# Designing a minibinder for a flatworm aspartic peptidase-like domain

The target is an aspartic peptidase DDI1-type domain-containing protein from Platyhelminthes, the flatworms. The sequence used here may be a single domain of it.

Target sequence: MESAMEYYPETFGEVTMLYVNVEVNGHPIKAFVDSGAQTTIMSTCCAKRCNLERLIDKRWAGMAYGVGTQSIIGRVHQAELKIGKALIPSSFVVLENQPMDLMIGLDMLKRHRCCIDLRNNVLVVGDLATVPFLPESELPTFARHPEQARRPSGSDAVFETLTDEQKVKVTILTSQNIPRTQAITLLKSCGWDTDAAYLKYQHTIP

The binder is a 77-residue minibinder: one long helix, a flexible loop, and three strands.

Starting design: SDFSEDLEEFLEELAEFIEDVMSYLLKYNGGSSASSSEPFVYELQYEDDDDDSSRYFYMIFQVKDGKVVFSGVLPRN

This is the structural model for those sequences.
């Protein structure tokens, strides 16, 4: 009996990530193409390298918790992205500490009527350009998705007994590097007041 | 909640934006936390130009069927 893996190796193996060469302000970027992502993301490092910092609208800057602690720097509403001969307006979210320079998501793919043509291994950008996906030898060193999975921060038994509002308050404290068990204990002792619990935590640090 | 109509409109637009960002983070920085009931939280400061005041609150998001969905706000003390 032959396994399905022997007949369909790409189904059971690692697939090559889809990257294209692009440019912003004359700076080359290897951009990851992912139609499974709703939004287009640029790293802060890439934004600095491409001289985009002053275009970052920071009105929606903030901190996200729950999948690690992540700084959202802001948005670039319109920057010119060169793909092949095409110059297209692009927009994206700028995030701190991202491994990818630029990830082109479904928002940009739909806006510019792109086609991901796997038969010919090209990205078609509307009627404006056709560019090849990069061969494996030209991919960035970390061409795989980040493998740093954020898994449970400990026992979940007590956490699962909490109400939804209580779970939010625990998450706020754990995002500030308080261990979950300690966060629950502090919140219970402070009437589920997150500011009071955090202040109490600060007084217990040696 | 005693949010103004302008603030509510702002929060609706922001929620769509944050849903997309957190979906990205879940896919590329998170793990298989679909079975976890831990919420996602976005910390926000809103400055109201009319009375020169700042409001701090949390926007709360949950994973439902593998999708990040805005579920409400909680005032920050």
């Amino acid at each position: 009996m032959e396994s399905a893996m022997e007949y369909y190796p790409e189904t059971f193996g690692e697939v090559t990530m889809l990257y294209v060469n692009v440019e912003v302000n004359g700076h080359p970027i290897k951009a990851f193409v992912d139609s499974g992502a709703q939004t287009t993301i640029m790293s802060t490092c890439c934004a600095k390298r491409c001289n985009l910092e002053r275009l970052i609208d920071k009105r929606w800057a903030g901190m996200a918790y729950g999948v690690g602690t992540q700084s959202i720097i802001g948005r670039v509403h319109q920057a010119e992205l060169k793909i092949g001969k095409a110059l297209i307006p692009s927009s994206f979210v700028v995030l701190e500490n991202q491994p990818m320079d630029l990830m082109i998501g479904l928002d940009m793919l739909k806006r510019h009527r792109c086609c991901i043509d796997l038969r010919n291994n090209v990205l078609v950008v509307g009627d404006l350009a056709t560019v090849p996906f990069l061969p494996e030898s030209e991919l960035p060193t970390f061409a795989r998705h980040p493998e740093q999975a954020r898994r449970p921060s400990g026992s979940d038994a007590v956490f699962e007994t909490l109400t939804d509002e209580q779970k939010v308050k625990v998450t706020i404290l754990t995002s500030q590097n308080i261990p979950r068990t300690q966060a629950i204990t502090l919140l219970k002792s402070c009437g589920w007041d997150t500011d009071a619990a955090y202040l109490k935590y600060q007084h217990t640090i040696p | 909640s005693d949010f103004s109509e302008d603030l509510e409109e702002f929060l609706e637009e922001l929620a769509e934006f944050i849903e997309d960002v957190m979906s990205y983070l879940l896919k590329y920085n998170g793990g298989s936390s679909a079975s976890s009931s831990e919420p996602f939280v976005y910390e926000l400061q809103y400055e109201d130009d009319d009375d020169d005041s700042s409001r701090y609150f949390y926007m709360i998001f949950q994973v439902k069927d593998g999708k990040v969905v805005f579920s409400g706000v909680l005032p920050r003390n």

The starting design sits on the target in two ways. One face of its helix lies against a largely nonpolar surface, where binder Phe10, Leu14 and Phe17 meet target Trp60, and Val21 meets Ile72, Val93 and Leu95. Nearby, binder Lys27 forms a salt bridge with target Asp34. The first binder strand then runs along target residues 63 to 65, with backbone hydrogen bonds from Val41 to Tyr65 and from Glu43 to Met63.

Nothing here has been tested in a lab: the structures are computed, and so is every outcome, judged by how favourably a structure prediction model rates the interface.

## 1. M22F

Problem: Position 22 is on the binder's helix, facing the target. Does the M22F substitution favour or disfavour binding?

Solution: It is predicted to favour binding, and Phe22 is carried forward. Both the old Met22 and the new Phe22 pack on target Ala64, so the contact list barely changes here. A plausible reason is that a bulky aromatic ring covers this small nonpolar residue better than a flexible chain does. Elsewhere, binder Glu38 gains a salt bridge with target Arg151, while Phe10 loses its contact with Trp60.

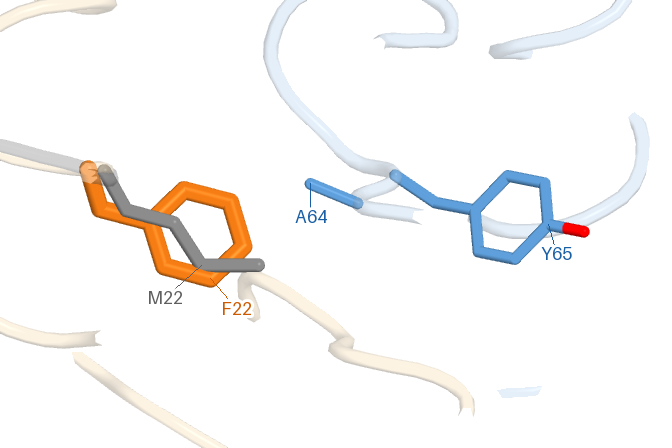
Close-up of M22F, with the old side chain in gray, the new one in orange, and target Ala64 and Tyr65 in blue. In every panel, a dashed line is a polar contact in that particular model; the discussion ignores those that don't recur across predictions.

## 2. K27R

Problem: Lys27 sits further along the helix, beside target Asp34. Does the K27R mutant bind less well than the best design so far?

Solution: No, it is predicted to bind about equally well, and Lys27 stays. Lys27 holds a salt bridge with Asp34, and Arg27 keeps it while also packing on Gly36 and Ala37. Both side chains are positively charged, which is probably why the swap matters so little.

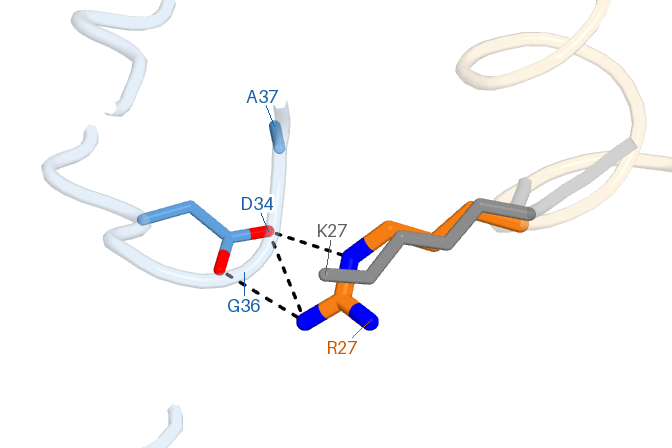
Close-up of K27R beside target Asp34, Gly36 and Ala37.

## 3. A34G

Problem: Ala34 lies in the loop between the helix and the first strand. What does A34G do to the interaction?

Solution: Nothing notable, according to the model, and the best design is unchanged. Ala34 packs on target Arg151, and Gly34 has no lasting contact. Losing a single methyl group probably removes too little surface to register.

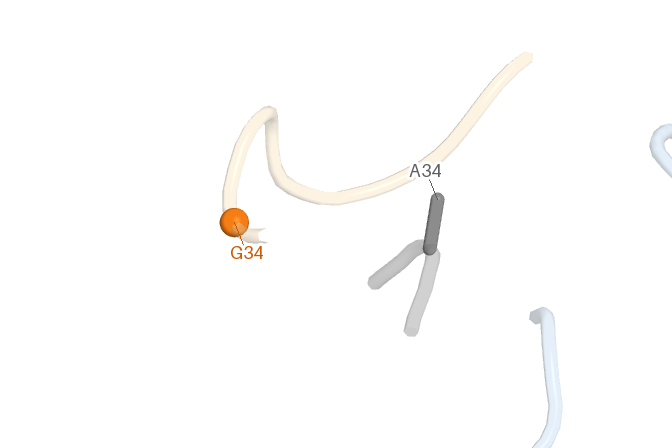
Close-up of A34G, with the old binder laid onto the new pose and no target residue near enough to be drawn.

## 4. Y42F

Problem: Tyr42 is on the first strand, and its side chain reaches the target. Does Y42F raise, lower or preserve binding?

Solution: It raises predicted binding, and Phe42 joins Phe22 in the best design so far. The Tyr42 side chain hydrogen-bonds to the backbone of target Trp60 and Ala61 and packs on Gly62, Met63 and Ile72. Phe42 gives up those hydrogen bonds, keeps the packing and adds Ala61. The likely reading is that this mostly nonpolar patch suits a ring without a polar hydroxyl.

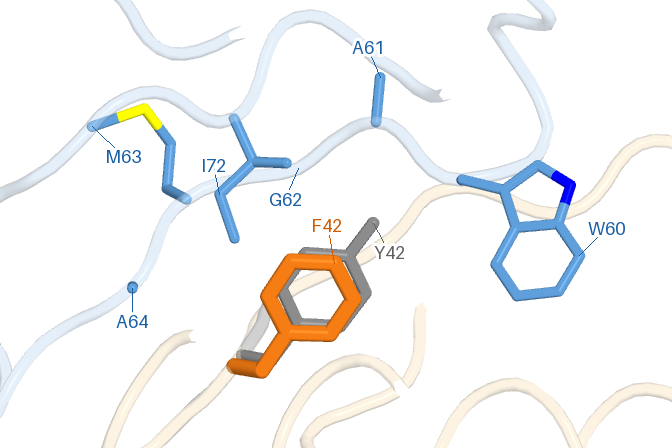
Close-up of Y42F among target Trp60, Ala61, Gly62, Met63, Ala64 and Ile72.

## 5. D49E

Problem: Asp49 belongs to an acidic loop between the first two strands. What is the expected binding outcome of D49E?

Solution: Probably unchanged binding, so Asp49 remains. Neither residue has a lasting contact with the target, and both carry a negative charge. A small change in length out here has little to act on.

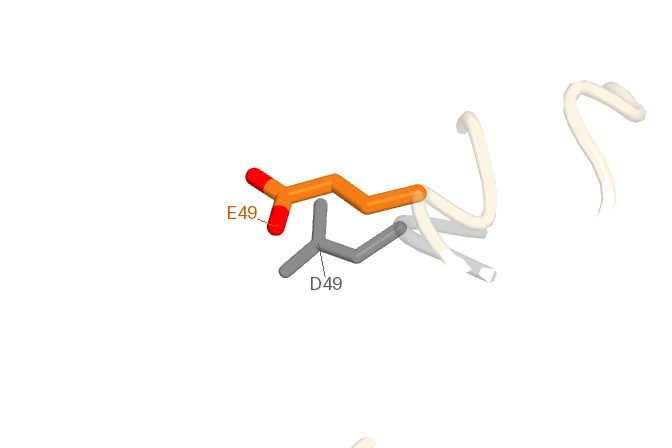
Close-up of D49E, with no target residue near enough to be drawn.

## 6. S32P

Problem: Ser32 is in the loop that follows the helix. Does S32P favour or disfavour binding?

Solution: It is predicted to do neither, and Ser32 stays. Neither residue touches the target steadily. Proline stiffens a backbone, but this loop appears to tolerate it.

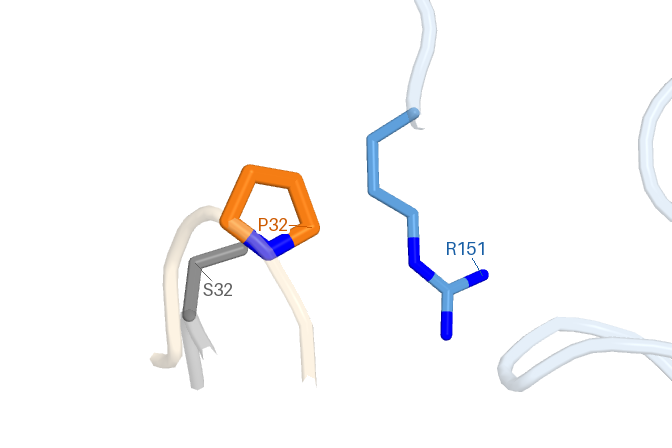
Close-up of S32P, with target Arg151 drawn.

## 7. K27Y, N29E and F42R

Problem: This mutant changes three residues at once: Lys27 and Asn29 near the end of the helix, and Phe42 on the first strand. Does it bind less well than the best design so far?

Solution: Yes, far less well by prediction, and all three substitutions are dropped. Before the change, Lys27 pairs with target Asp34, Asn29 makes only marginal contact, and Phe42 packs on Ala61, Gly62, Met63 and Ile72. Afterwards the model is unsure how the binder sits, so the new contacts can't be read. Tyr27 lacks the charge to pair with Asp34, and Arg42 would bring charge to a nonpolar patch. Either could contribute, but the trial can't separate them.

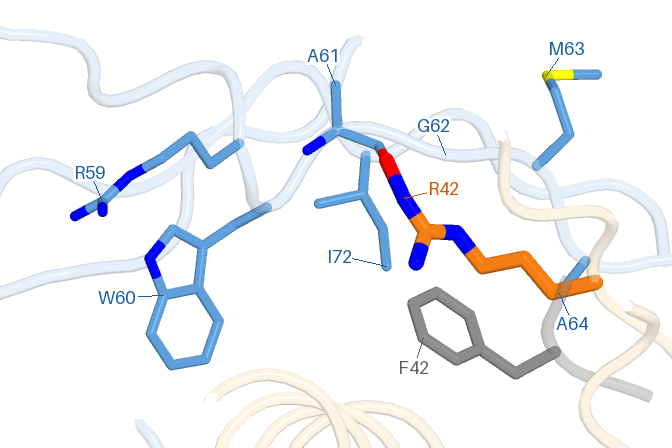
Close-up of F42R, with target Arg59, Trp60, Ala61, Gly62, Met63, Ala64 and Ile72.

## 8. Y28Q

Problem: Tyr28 is near the end of the helix, next to Lys27. What does Y28Q do to the interaction?

Solution: Nothing notable is predicted; the interaction holds, and Tyr28 is kept. That is surprising, because Tyr28 packs on target Phe32 and Met103 and hydrogen-bonds to Asp34, whereas Gln28 has no lasting contact. The contacts don't explain why the loss costs so little.

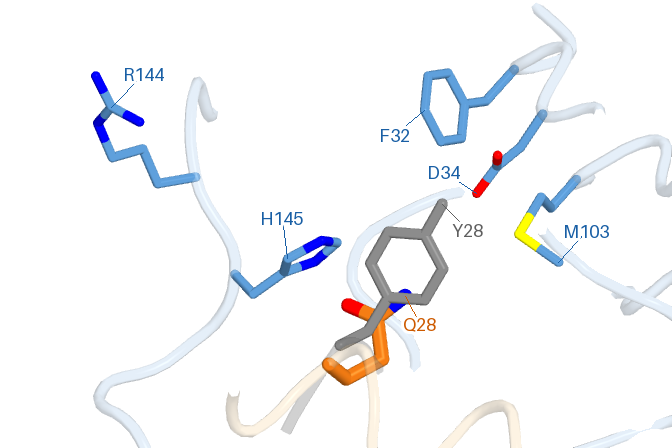
Close-up of Y28Q, with target Phe32, Asp34, Met103, Arg144 and His145.

## 9. K64E

Problem: Lys64 is on the second strand. Does K64E, which reverses its charge, raise, lower or preserve binding?

Solution: It preserves predicted binding, and the best design is unchanged. Neither Lys64 nor Glu64 has a steady target contact, so the new charge probably has no close partner to help or hinder.

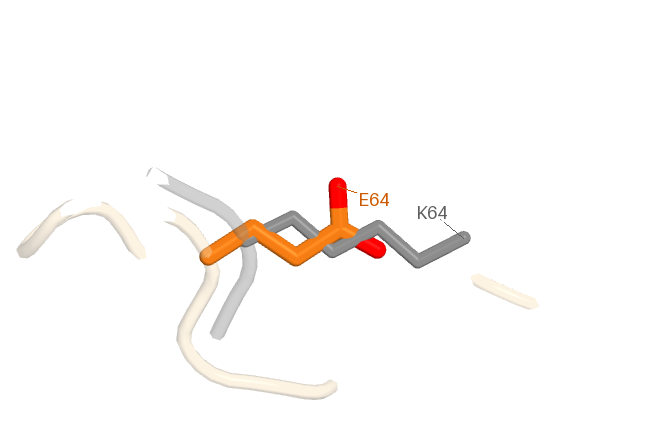
Close-up of K64E, with no target residue near enough to be drawn.

## 10. E38H

Problem: Glu38 sits in the loop just before the first strand. What is the expected binding outcome of E38H?

Solution: Probably unchanged binding, so Glu38 stays. Glu38 forms a salt bridge with target Arg180 and packs on Arg151 and Phe159. His38 loses the salt bridge but still packs on Phe159, and its side chain hydrogen-bonds to the backbone of Gly66. The new polar contact may offset the lost charge pairing.

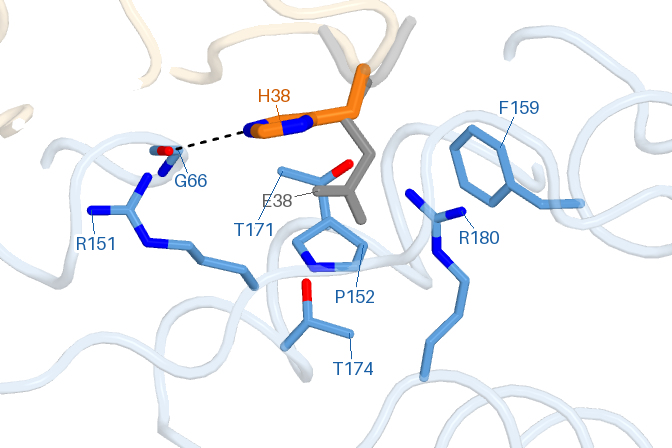
Close-up of E38H, with target Gly66, Arg151, Pro152, Phe159, Thr171, Thr174 and Arg180.

## 11. F22D

Problem: This substitution returns to helix position 22, now Phe. Does F22D favour or disfavour binding?

Solution: It strongly disfavours binding in the model, and Phe22 stays. Phe22 packs on target Ala64. With Asp22 the predicted placement becomes too uncertain to interpret. A negative charge is probably a poor match for a spot that had been filled by a nonpolar side chain.

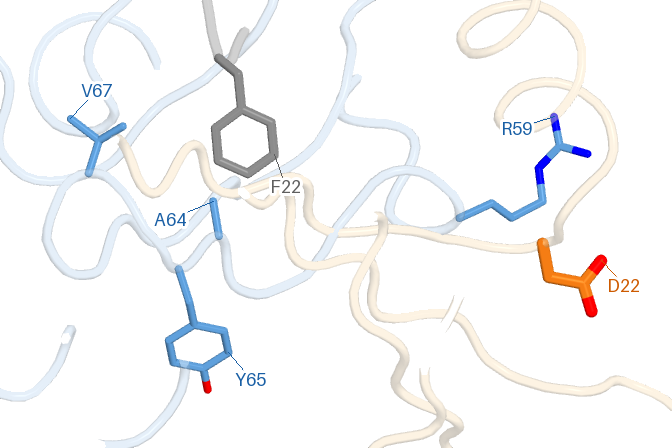
Close-up of F22D, laid onto the earlier design's pose, with target Arg59, Ala64, Tyr65 and Val67.

## 12. V21I

Problem: Val21 is on the helix, within the nonpolar contact surface. Does the V21I mutant bind less well than the best design so far?

Solution: No, predicted binding is about the same, and Val21 remains. Both side chains pack on target Ile72 and Val93. Isoleucine is slightly larger but equally nonpolar, and the extra bulk brings no new contact.

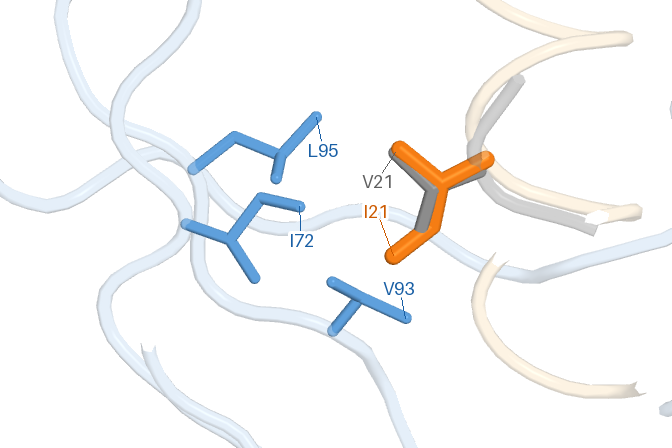
Close-up of V21I, with target Ile72, Val93 and Leu95.

## 13. K27R, with Phe42 in place

Problem: K27R was first tried before Phe42 was adopted. What does it do to the interaction now?

Solution: Again, nothing notable is predicted, and Lys27 stays. Arg27 keeps the salt bridge with target Asp34. It exchanges the Lys27 side chain's hydrogen bond to the Gly36 backbone for packing on Gly36. As before, the shared positive charge seems to be what counts.

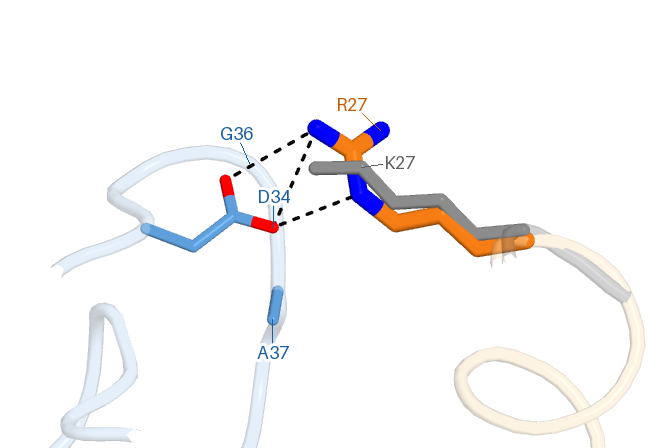
Close-up of K27R in the updated design, with target Asp34, Gly36 and Ala37.

## 14. F17L

Problem: Phe17 is in the middle of the helix's nonpolar face. Does F17L raise, lower or preserve binding?

Solution: It preserves predicted binding, and Phe17 is retained. Phe17 packs on target Trp60, Arg75 and Val93; Leu17 keeps Trp60 and Val93 but loses Arg75. Both are sizeable nonpolar side chains, which probably suffices here.

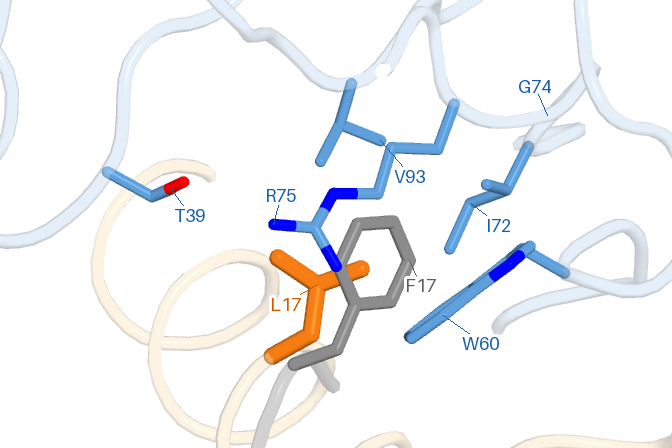
Close-up of F17L, with target Thr39, Trp60, Ile72, Gly74, Arg75 and Val93.

## 15. K27R, L44F and G72K

Problem: This mutant combines K27R on the helix with L44F on the first strand and G72K on the third. What is the expected binding outcome?

Solution: Probably improved binding, so all three are carried forward. Arg27 keeps its salt bridge with target Asp34. Position 44 makes only marginal contact, with Ala61 before and with Ala61 and Gly62 after. The clearest gain is at position 72: Gly72 touches nothing, while Lys72 forms a salt bridge with Asp164. That pairing of opposite charges may help, but L44F and G72K were never tried alone, so the credit can't be divided.

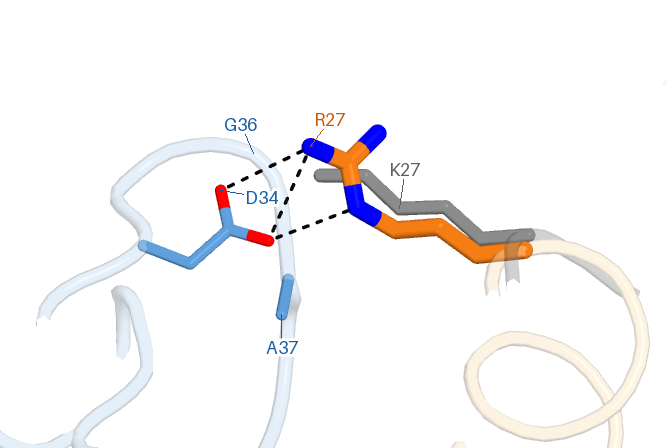
Close-up of K27R from the triple mutant, with target Asp34, Gly36 and Ala37.

## The overall best design

The triple mutant is the overall best. It carries M22F, K27R, Y42F, L44F and G72K, and is predicted to bind far better than the starting design, with a confidently modelled interface.

Final design: SDFSEDLEEFLEELAEFIEDVFSYLLRYNGGSSASSSEPFVFEFQYEDDDDDSSRYFYMIFQVKDGKVVFSKVLPRN

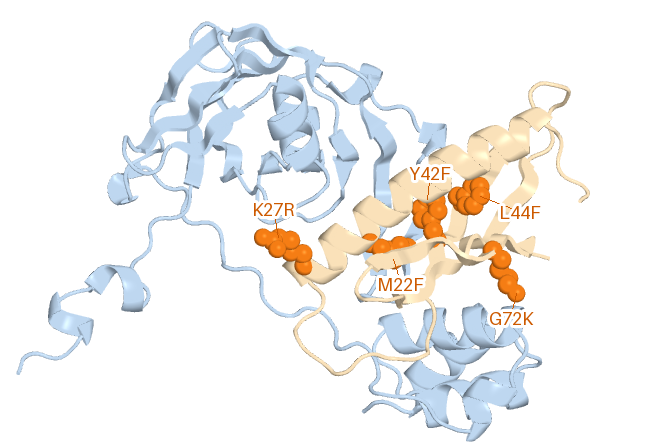
The whole final complex, with the target in pale blue, the binder in pale orange, and the side chains that differ from the start as orange spheres.

## What this target wants from a binder

The predictions favour a nonpolar helix face against target Trp60, Ile72 and Val93. Positions 17 and 21 accept similar nonpolar side chains. Position 22, over Ala64, favours Phe over Met, and Asp should be avoided there.

On the first strand, position 42 favours Phe over Tyr beside Ala61, Gly62, Met63 and Ile72. Arg there is a risk, though it was tried only alongside other changes. Position 27 works with either Lys or Arg facing Asp34; Tyr appeared only in the failed triple mutant, so its own effect is unknown. Lys72, facing Asp164, is promising but not isolated.

Other positions look forgiving. Position 38 tolerates Glu or His, and position 28 tolerates Gln despite the lost contacts. The single changes tried at positions 32, 34, 49 and 64 made little difference, so the predictions favour spending effort on the nonpolar core and its flanking charge pairs.